Stepwise mutations in a minibinder against a bacterial HNH endonuclease

The target was a bacterial HNH endonuclease, with this sequence: MSKSRSRGSRGDGGSWSEAEKAAVWRKGDIIAGHDPRIWRSDKCGSKIKWDQYGTLGIYGWEIDHIKPVSRGGGDELSNLQPLHWSNNRSKGDDYPHWRCAS

The starting minibinder had this sequence: SREQREIEEALRGLLLAMARKGPTTLDGVAAVIAEAAREARTPAGRAWLESFLADYRALPPSDQRQWMRHLRRAAPMEARKERRWREFGIPPR

Computed backbone of the complex, before any changes:
Amino acid sequence: MSKSRSRGSRGDGGSWSEAEKAAVWRKGDIIAGHDPRIWRSDKCGSKIKWDQYGTLGIYGWEIDHIKPVSRGGGDELSNLQPLHWSNNRSKGDDYPHWRCAS
Amino acid sequence: SREQREIEEALRGLLLAMARKGPTTLDGVAAVIAEAAREARTPAGRAWLESFLADYRALPPSDQRQWMRHLRRAAPMEARKERRWREFGIPPR
Repeated sequence: MSKSRSRGSRGDGGSWSEAEKAAVWRKGDIIAGHDPRIWRSDKCGSKIKWDQYGTLGIYGWEIDHIKPVSRGGGDELSNLQPLHWSNNRSKGDDYPHWRCAS
Repeated sequence: SREQREIEEALRGLLLAMARKGPTTLDGVAAVIAEAAREARTPAGRAWLESFLADYRALPPSDQRQWMRHLRRAAPMEARKERRWREFGIPPR
């Protein structure tokens, strides 16, 4: 029996390439006064840190399917965004309307 | 993985502690995280909570307030899931 898909993975459950991760990262909002290679903000305004990708650290973030995989969303960059893990949990499979954790 | 599951369990424990204690100050949040770390059931869970606490304490107050809002928002949802499991046998998602 295949495992259920992990939150933040590709549609088939696979890992993102470093190039894909970087491309999604660049979609995060730039924070004035912070190095954008290290720090960004997600759509909810939560700070995320590049090196905390895939962790539950305080600035941990994941690649989110804007239209969730469960609703037929694909892996194209236009359907991806960086989200702090808490905001991603709040979103779940809600689409098109969803709530930030705070 | 086993480590990831232990960390998820520790986060659940933190959220349940937040629901019970209901801290309204930034120091109160730190105290709840510290208590959750002391009560963690696994070494990976404890280590994660200790790291989370250290990171929280290093944040400026505006970021700490954001985290208090995150935790306070998530806690009642987790408490609701726990009660459903305990009373009705419906596993948490």

All structures and effects on binding described here were computed, and none was measured in an experiment.

The first step was Arg73His + Ala74Leu in binder helix 4. Arg73 lay against target Ala101, near the like charge of target Arg99, while Ala74 had no steady contact. With this pair, predicted binding improved greatly, and the variant became the running best. His73 kept the Ala101 contact and hydrogen-bonded to target Ser90, while Leu74 settled against target Ser86, Arg89 and Ser90. Binder Arg69 and Met77 also joined the interface. Leucine probably filled space that alanine could not reach, though this step did not separate the two mutations.

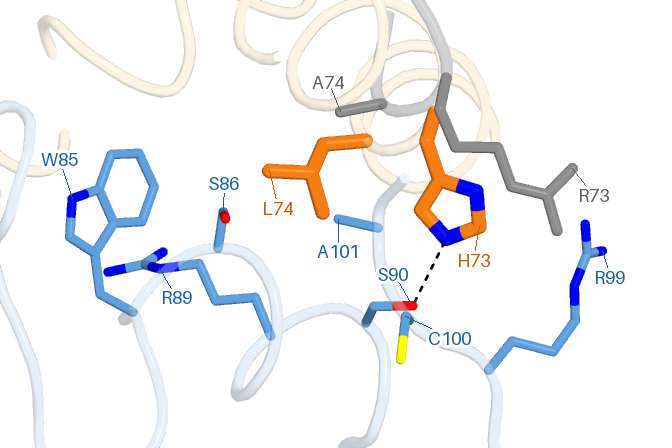
Arg73His + Ala74Leu near target Ser86, Arg89, Ser90 and Ala101, with old side chains gray, new ones orange and target residues blue. Each close-up shows one of several predicted models, with close polar atoms joined by dashes; the description keeps to bonds found in a majority of the models.

Phe52Glu + Arg69Glu replaced a helix 3 ring resting on target Ile58 and a helix 4 arginine touching target Ser102. The computed call was no real difference, so the pair was not kept. Both glutamates only grazed the target, and binder Trp48 lost its hydrogen bond to the target backbone. The contacts did not explain why these losses cost so little.

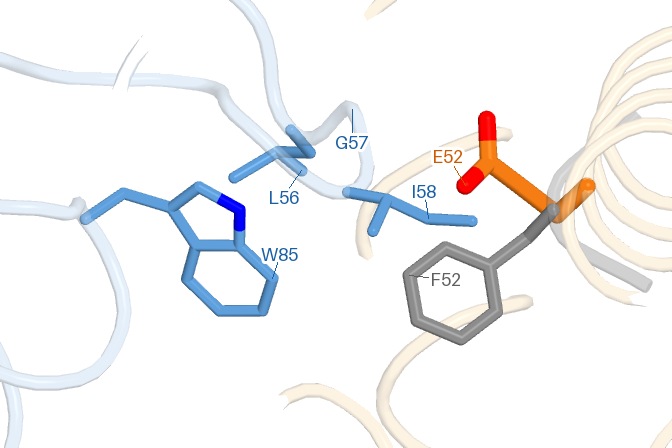
Phe52Glu beside target Leu56, Gly57 and Ile58.

Leu59Gln changed a binder loop residue that leaned on target Ile58. In the modeled complex, the variant bound less favorably than the running best. Gln59 traded that contact for a hydrogen bond to target Tyr59, which may not have repaid the cost of drawing a polar amide out of water.

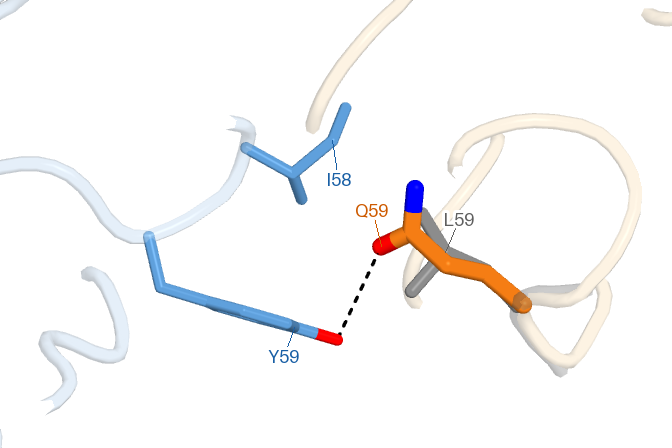
Leu59Gln beside target Ile58 and Tyr59.

Next came Trp48Tyr in helix 3, where the tryptophan lay against target Leu56 and hydrogen-bonded to its backbone. Predicted affinity stayed about level with the running best, and tryptophan was retained. Tyrosine made both interactions too, presumably because it also combines an aromatic face with a hydrogen bond donor.

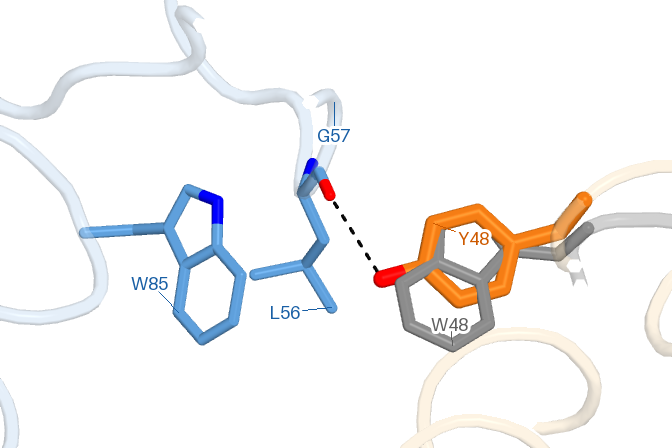
Trp48Tyr with target Leu56, Gly57 and Trp85.

Glu8Ser altered the helix 1 residue that formed a salt bridge with target Arg89. The variant was predicted to engage the target less strongly than the running best did. Serine, short and uncharged, found no lasting partner, so the missing salt bridge was the likely cause.

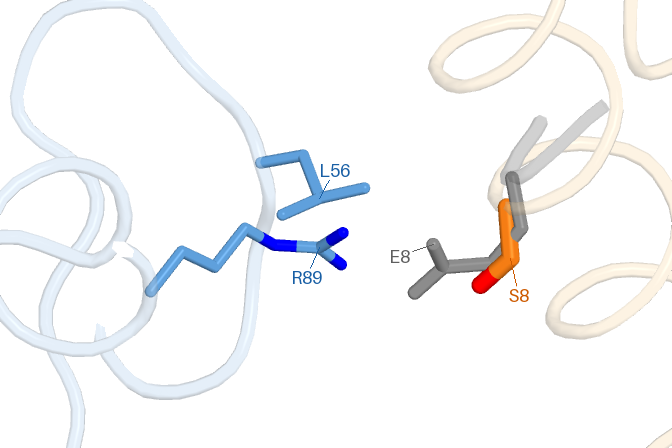
Glu8Ser with target Leu56 and Arg89.

Asp63Ile replaced a helix 4 aspartate that, in the running best, only brushed target Lys47 and Tyr59. Computed affinity was diminished. Ile63 made no steady contact, and binder Arg69 came away from target Ser102. Even a loosely placed carboxylate may have offered an attraction to the lysine that a hydrocarbon could not.

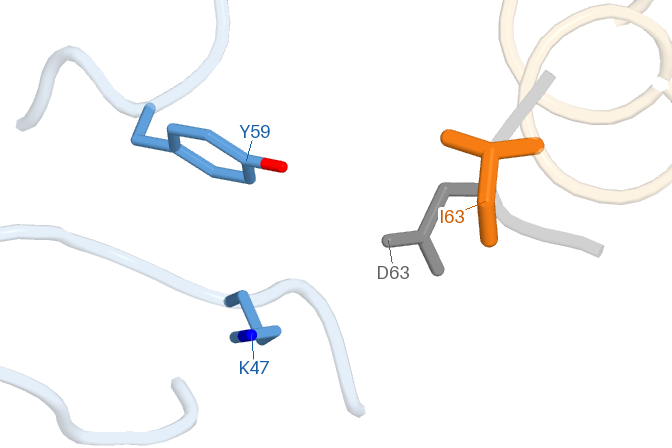
Asp63Ile near target Lys47 and Tyr59.

Glu8Ile + Leu74Ala changed both the binder's salt bridge partner for target Arg89 and the leucine covering target Ser86, Arg89 and Ser90. Predicted binding suffered badly. The model could not place the binder reliably, so there were no new contacts to read. Removing two neighboring holds on one target helix was a plausible cause, with the share of each unknown.

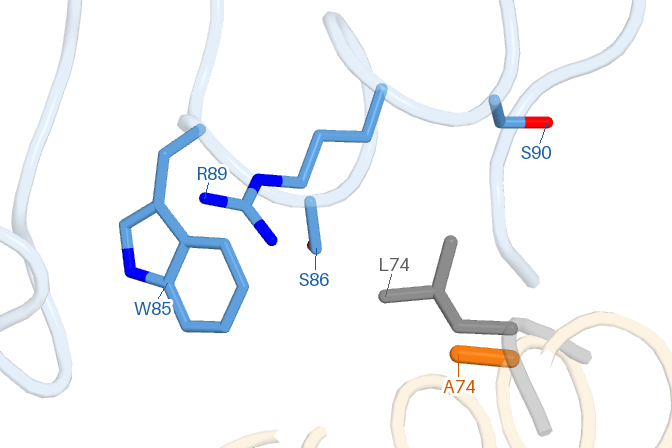
Leu74Ala with target Trp85, Ser86, Arg89 and Ser90.

Trp48Gln returned to the helix 3 tryptophan that held target Leu56 through both its ring and a hydrogen bond. The predicted result was far worse than the running best. Gln48 had no stable contact with the target. Glutamine can donate a hydrogen bond, so the contrast with tyrosine suggested that a large ring was needed to cover the leucine and position the donor.

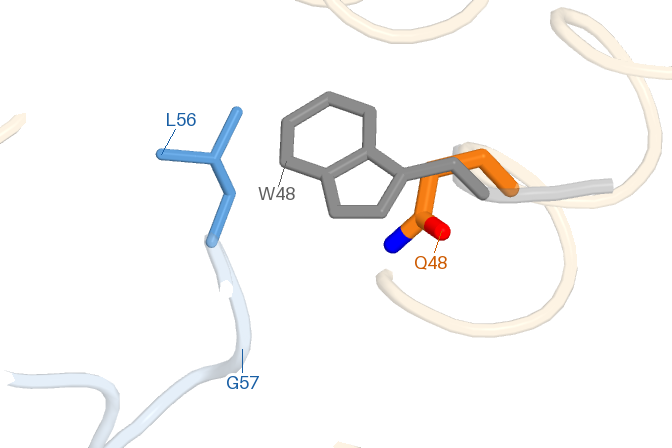
Trp48Gln beside target Leu56 and Gly57.

Asp55Arg + Leu74Val involved a helix 3 aspartate lying against target Ile58 and, again, the leucine on the target helix. In the modeled complex, this variant bound far less favorably than the running best. Arg55 only skimmed Ile58, Val74 reached target Ser86 alone, and binder Trp48 and His70 each lost a hydrogen bond. Valine was probably too short to stand in for leucine, although the arginine could also have contributed.

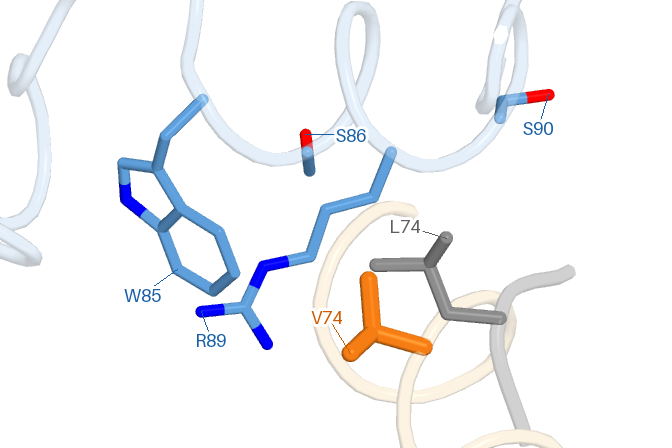
Leu74Val with target Trp85, Ser86, Arg89 and Ser90.

His70Phe + Met77Trp changed two helix 4 residues. His70 hydrogen-bonded to target Ser46 and Ser102 and touched Ser86 and Ala101, while Met77 rested on target Ser90. Predicted affinity fell sharply relative to the running best. Phe70 occupied the same site without the hydrogen bonds, Trp77 found no steady partner, and binder Leu74 slipped off target Arg89. A nonpolar ring among serine hydroxyls, an oversized residue at 77, or both may have been responsible.

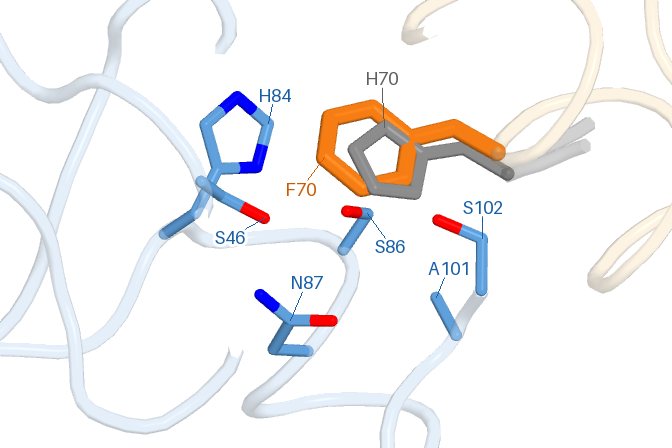
His70Phe among target Ser46, His84, Ser86, Ala101 and Ser102.

His73Ile replaced the helix 4 histidine that hydrogen-bonded to target Ser90 and touched target Ala101. In the model, the variant engaged the target less strongly than the running best did. Ile73 kept only the Ala101 contact, and binder His70 switched a hydrogen bond from target Ser102 to Ser86. Position 73 seemed to need a polar group able to reach Ser90.

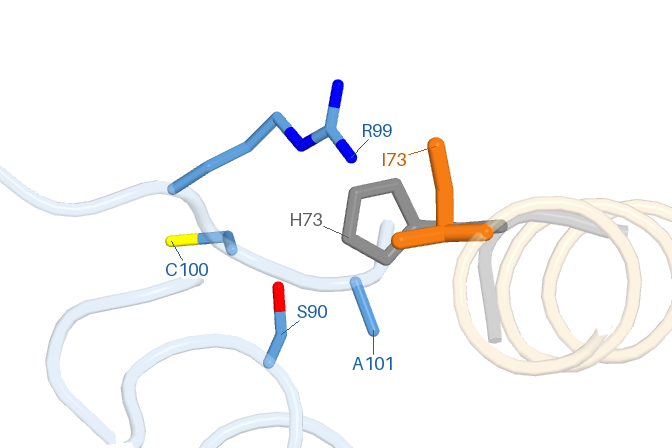
His73Ile near target Ser90, Arg99 and Ala101.

Asp55Val + Asp63Val replaced two binder aspartates, the first against target Ile58 and the second loosely beside target Lys47 and Tyr59. Expected affinity was greatly diminished versus the running best. Val55 still met Ile58, but Val63 had no steady contact, and the hold on target Ser102 loosened. Binder Lys81 also came near the like charge of target Arg7. Losing two negative charges may have made the binder a poorer match for the target's basic residues.

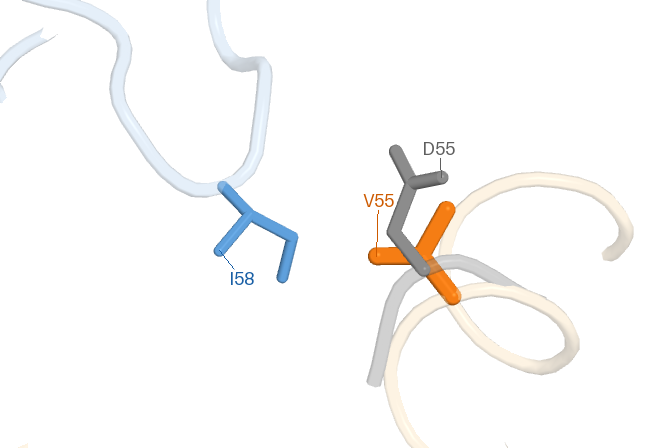
Asp55Val beside target Ile58.

Leu59Ala + His73Arg shortened the binder loop leucine on target Ile58 and restored the starting arginine where histidine had contacted target Ser90 and Ala101. Predicted binding improved, and this became the running best. Ala59 hardly reached the target, while Arg73 hydrogen-bonded to Ser90 and lay along target Ala101 and Arg99, despite the latter's positive charge. Binder Asp63 now engaged target Lys47 and hydrogen-bonded to target Tyr59, and binder Phe52 reached target Gly57. A smaller loop residue may have let these neighbors approach, but neither mutation was tested alone.

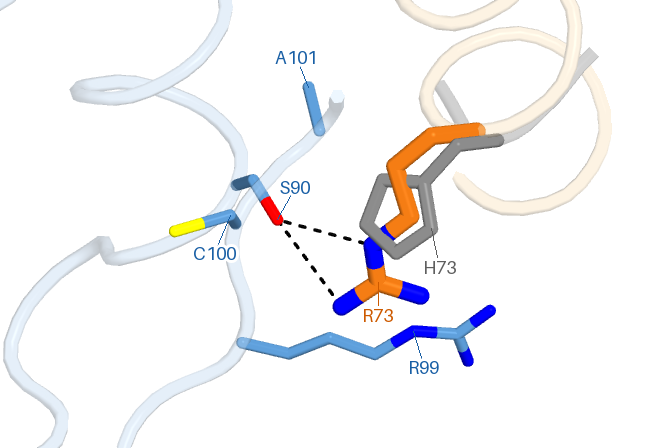
His73Arg near target Ser90, Arg99 and Ala101.

His70Gln changed the helix 4 histidine, which now hydrogen-bonded to target Ser46 and Ser86 and touched His84, Ala101 and Ser102. The computed call was about even, and histidine stayed. Gln70 preserved both hydrogen bonds and those contacts apart from His84, suggesting that polar groups mattered more here than a ring.

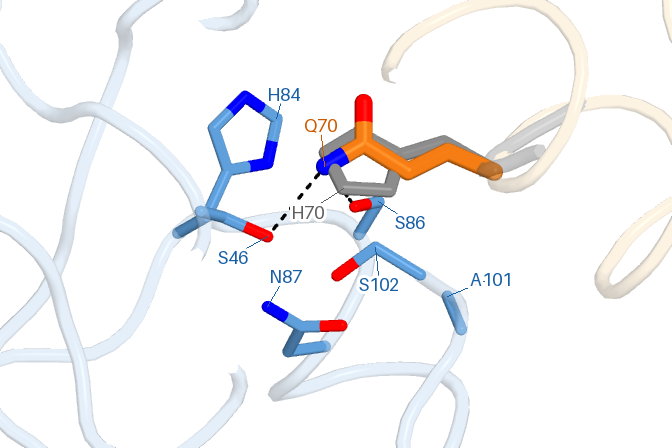
His70Gln among target Ser46, His84, Ser86, Ala101 and Ser102.

Trp67Thr replaced a helix 4 tryptophan that sat against target Ile58, His84 and Trp85. In the modeled complex, the variant bound more favorably than the running best and took its place. Thr67 made only glancing contact with Ile58, and binder His70 lost its hydrogen bond to target Ser86. The contacts did not explain the gain, although the bulky ring may have been crowding the interface.

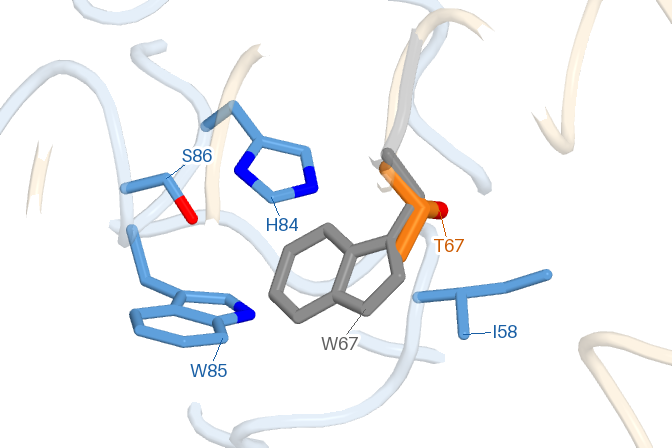
Trp67Thr with target Ile58, His84, Trp85 and Ser86.

Glu3Lys + Gln66Arg changed a helix 1 glutamate with no steady contact and a helix 4 glutamine that touched target Ser46 and Lys47, hydrogen-bonding to the latter's backbone. Predicted affinity stayed roughly level, and the pair was not carried forward. Lys3 remained unengaged, while Arg66 hydrogen-bonded to the backbone of target Gly45 and touched target Ser46 and Ser102. One backbone bond apparently substituted for another.

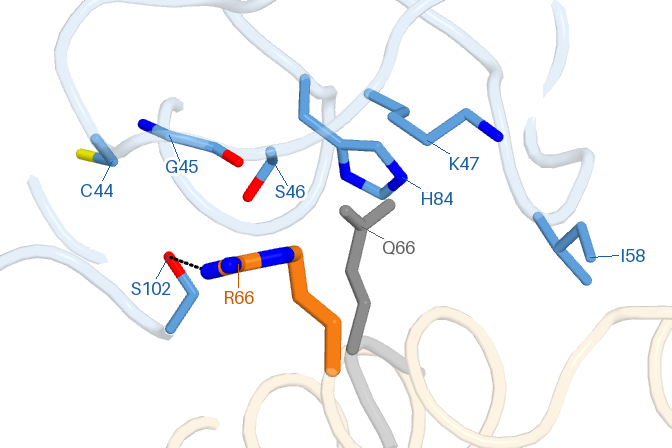
Gln66Arg near target Gly45, Ser46, Lys47 and Ser102.

Ala59Gly removed a methyl group in the binder loop that only brushed target Ile58 and Tyr59. The variant was predicted to engage the target about as strongly as the running best did, so alanine remained. Gly59 kept a faint contact with Tyr59, and binder Thr67 settled onto Ile58. The methyl group probably contributed little.

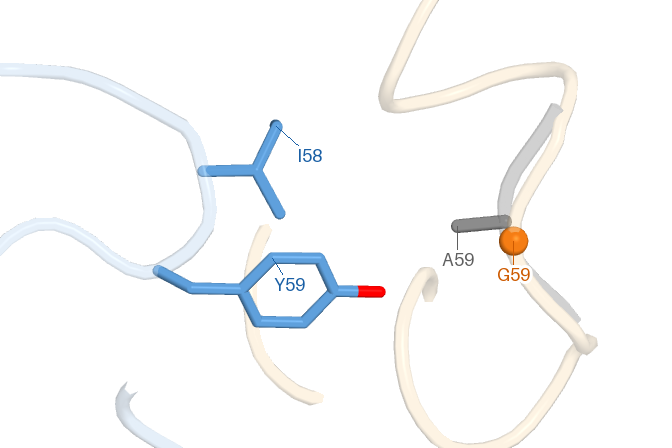
Ala59Gly beside target Ile58 and Tyr59.

The best design overall came from the Trp67Thr step and was predicted to bind far better than the start. It carried Leu59Ala + Trp67Thr + Ala74Leu, with position 73 back at arginine.

Its sequence was: SREQREIEEALRGLLLAMARKGPTTLDGVAAVIAEAAREARTPAGRAWLESFLADYRAAPPSDQRQTMRHLRRLAPMEARKERRWREFGIPPR

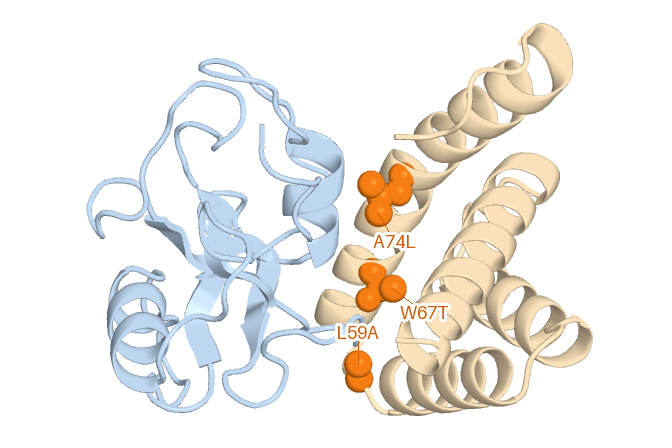
The final complex, with the target pale blue, the binder pale orange and side chains that differ from the start as orange spheres.

Against this target, the predictions favored a binder that covered the helix from Trp85 to Ser90 and the loop from Leu56 to Tyr59. On the target helix, that meant leucine at binder position 74 and glutamate at 8 to pair with target Arg89, flanked by binder Leu11 and Met77. On the target loop, it meant an aromatic hydrogen bond donor at binder position 48, either tryptophan or tyrosine, and aspartate at 63 between target Tyr59 and the nearby strand's Lys47. Along binder helix 4, the models preferred hydrogen-bonding side chains: glutamine or arginine at 66, histidine or glutamine at 70, and arginine or histidine at 73. Small residues suited binder positions 59 (alanine or glycine) and 67 (threonine).

The predictions argued against losing the binder's ring at 48 or its acids at 8 and 63, and against glutamine at 59 or isoleucine at 73. Shortening Leu74, replacing Asp55, and placing phenylalanine at 70 or tryptophan at 77 also looked unfavorable, though that evidence came only from paired mutations.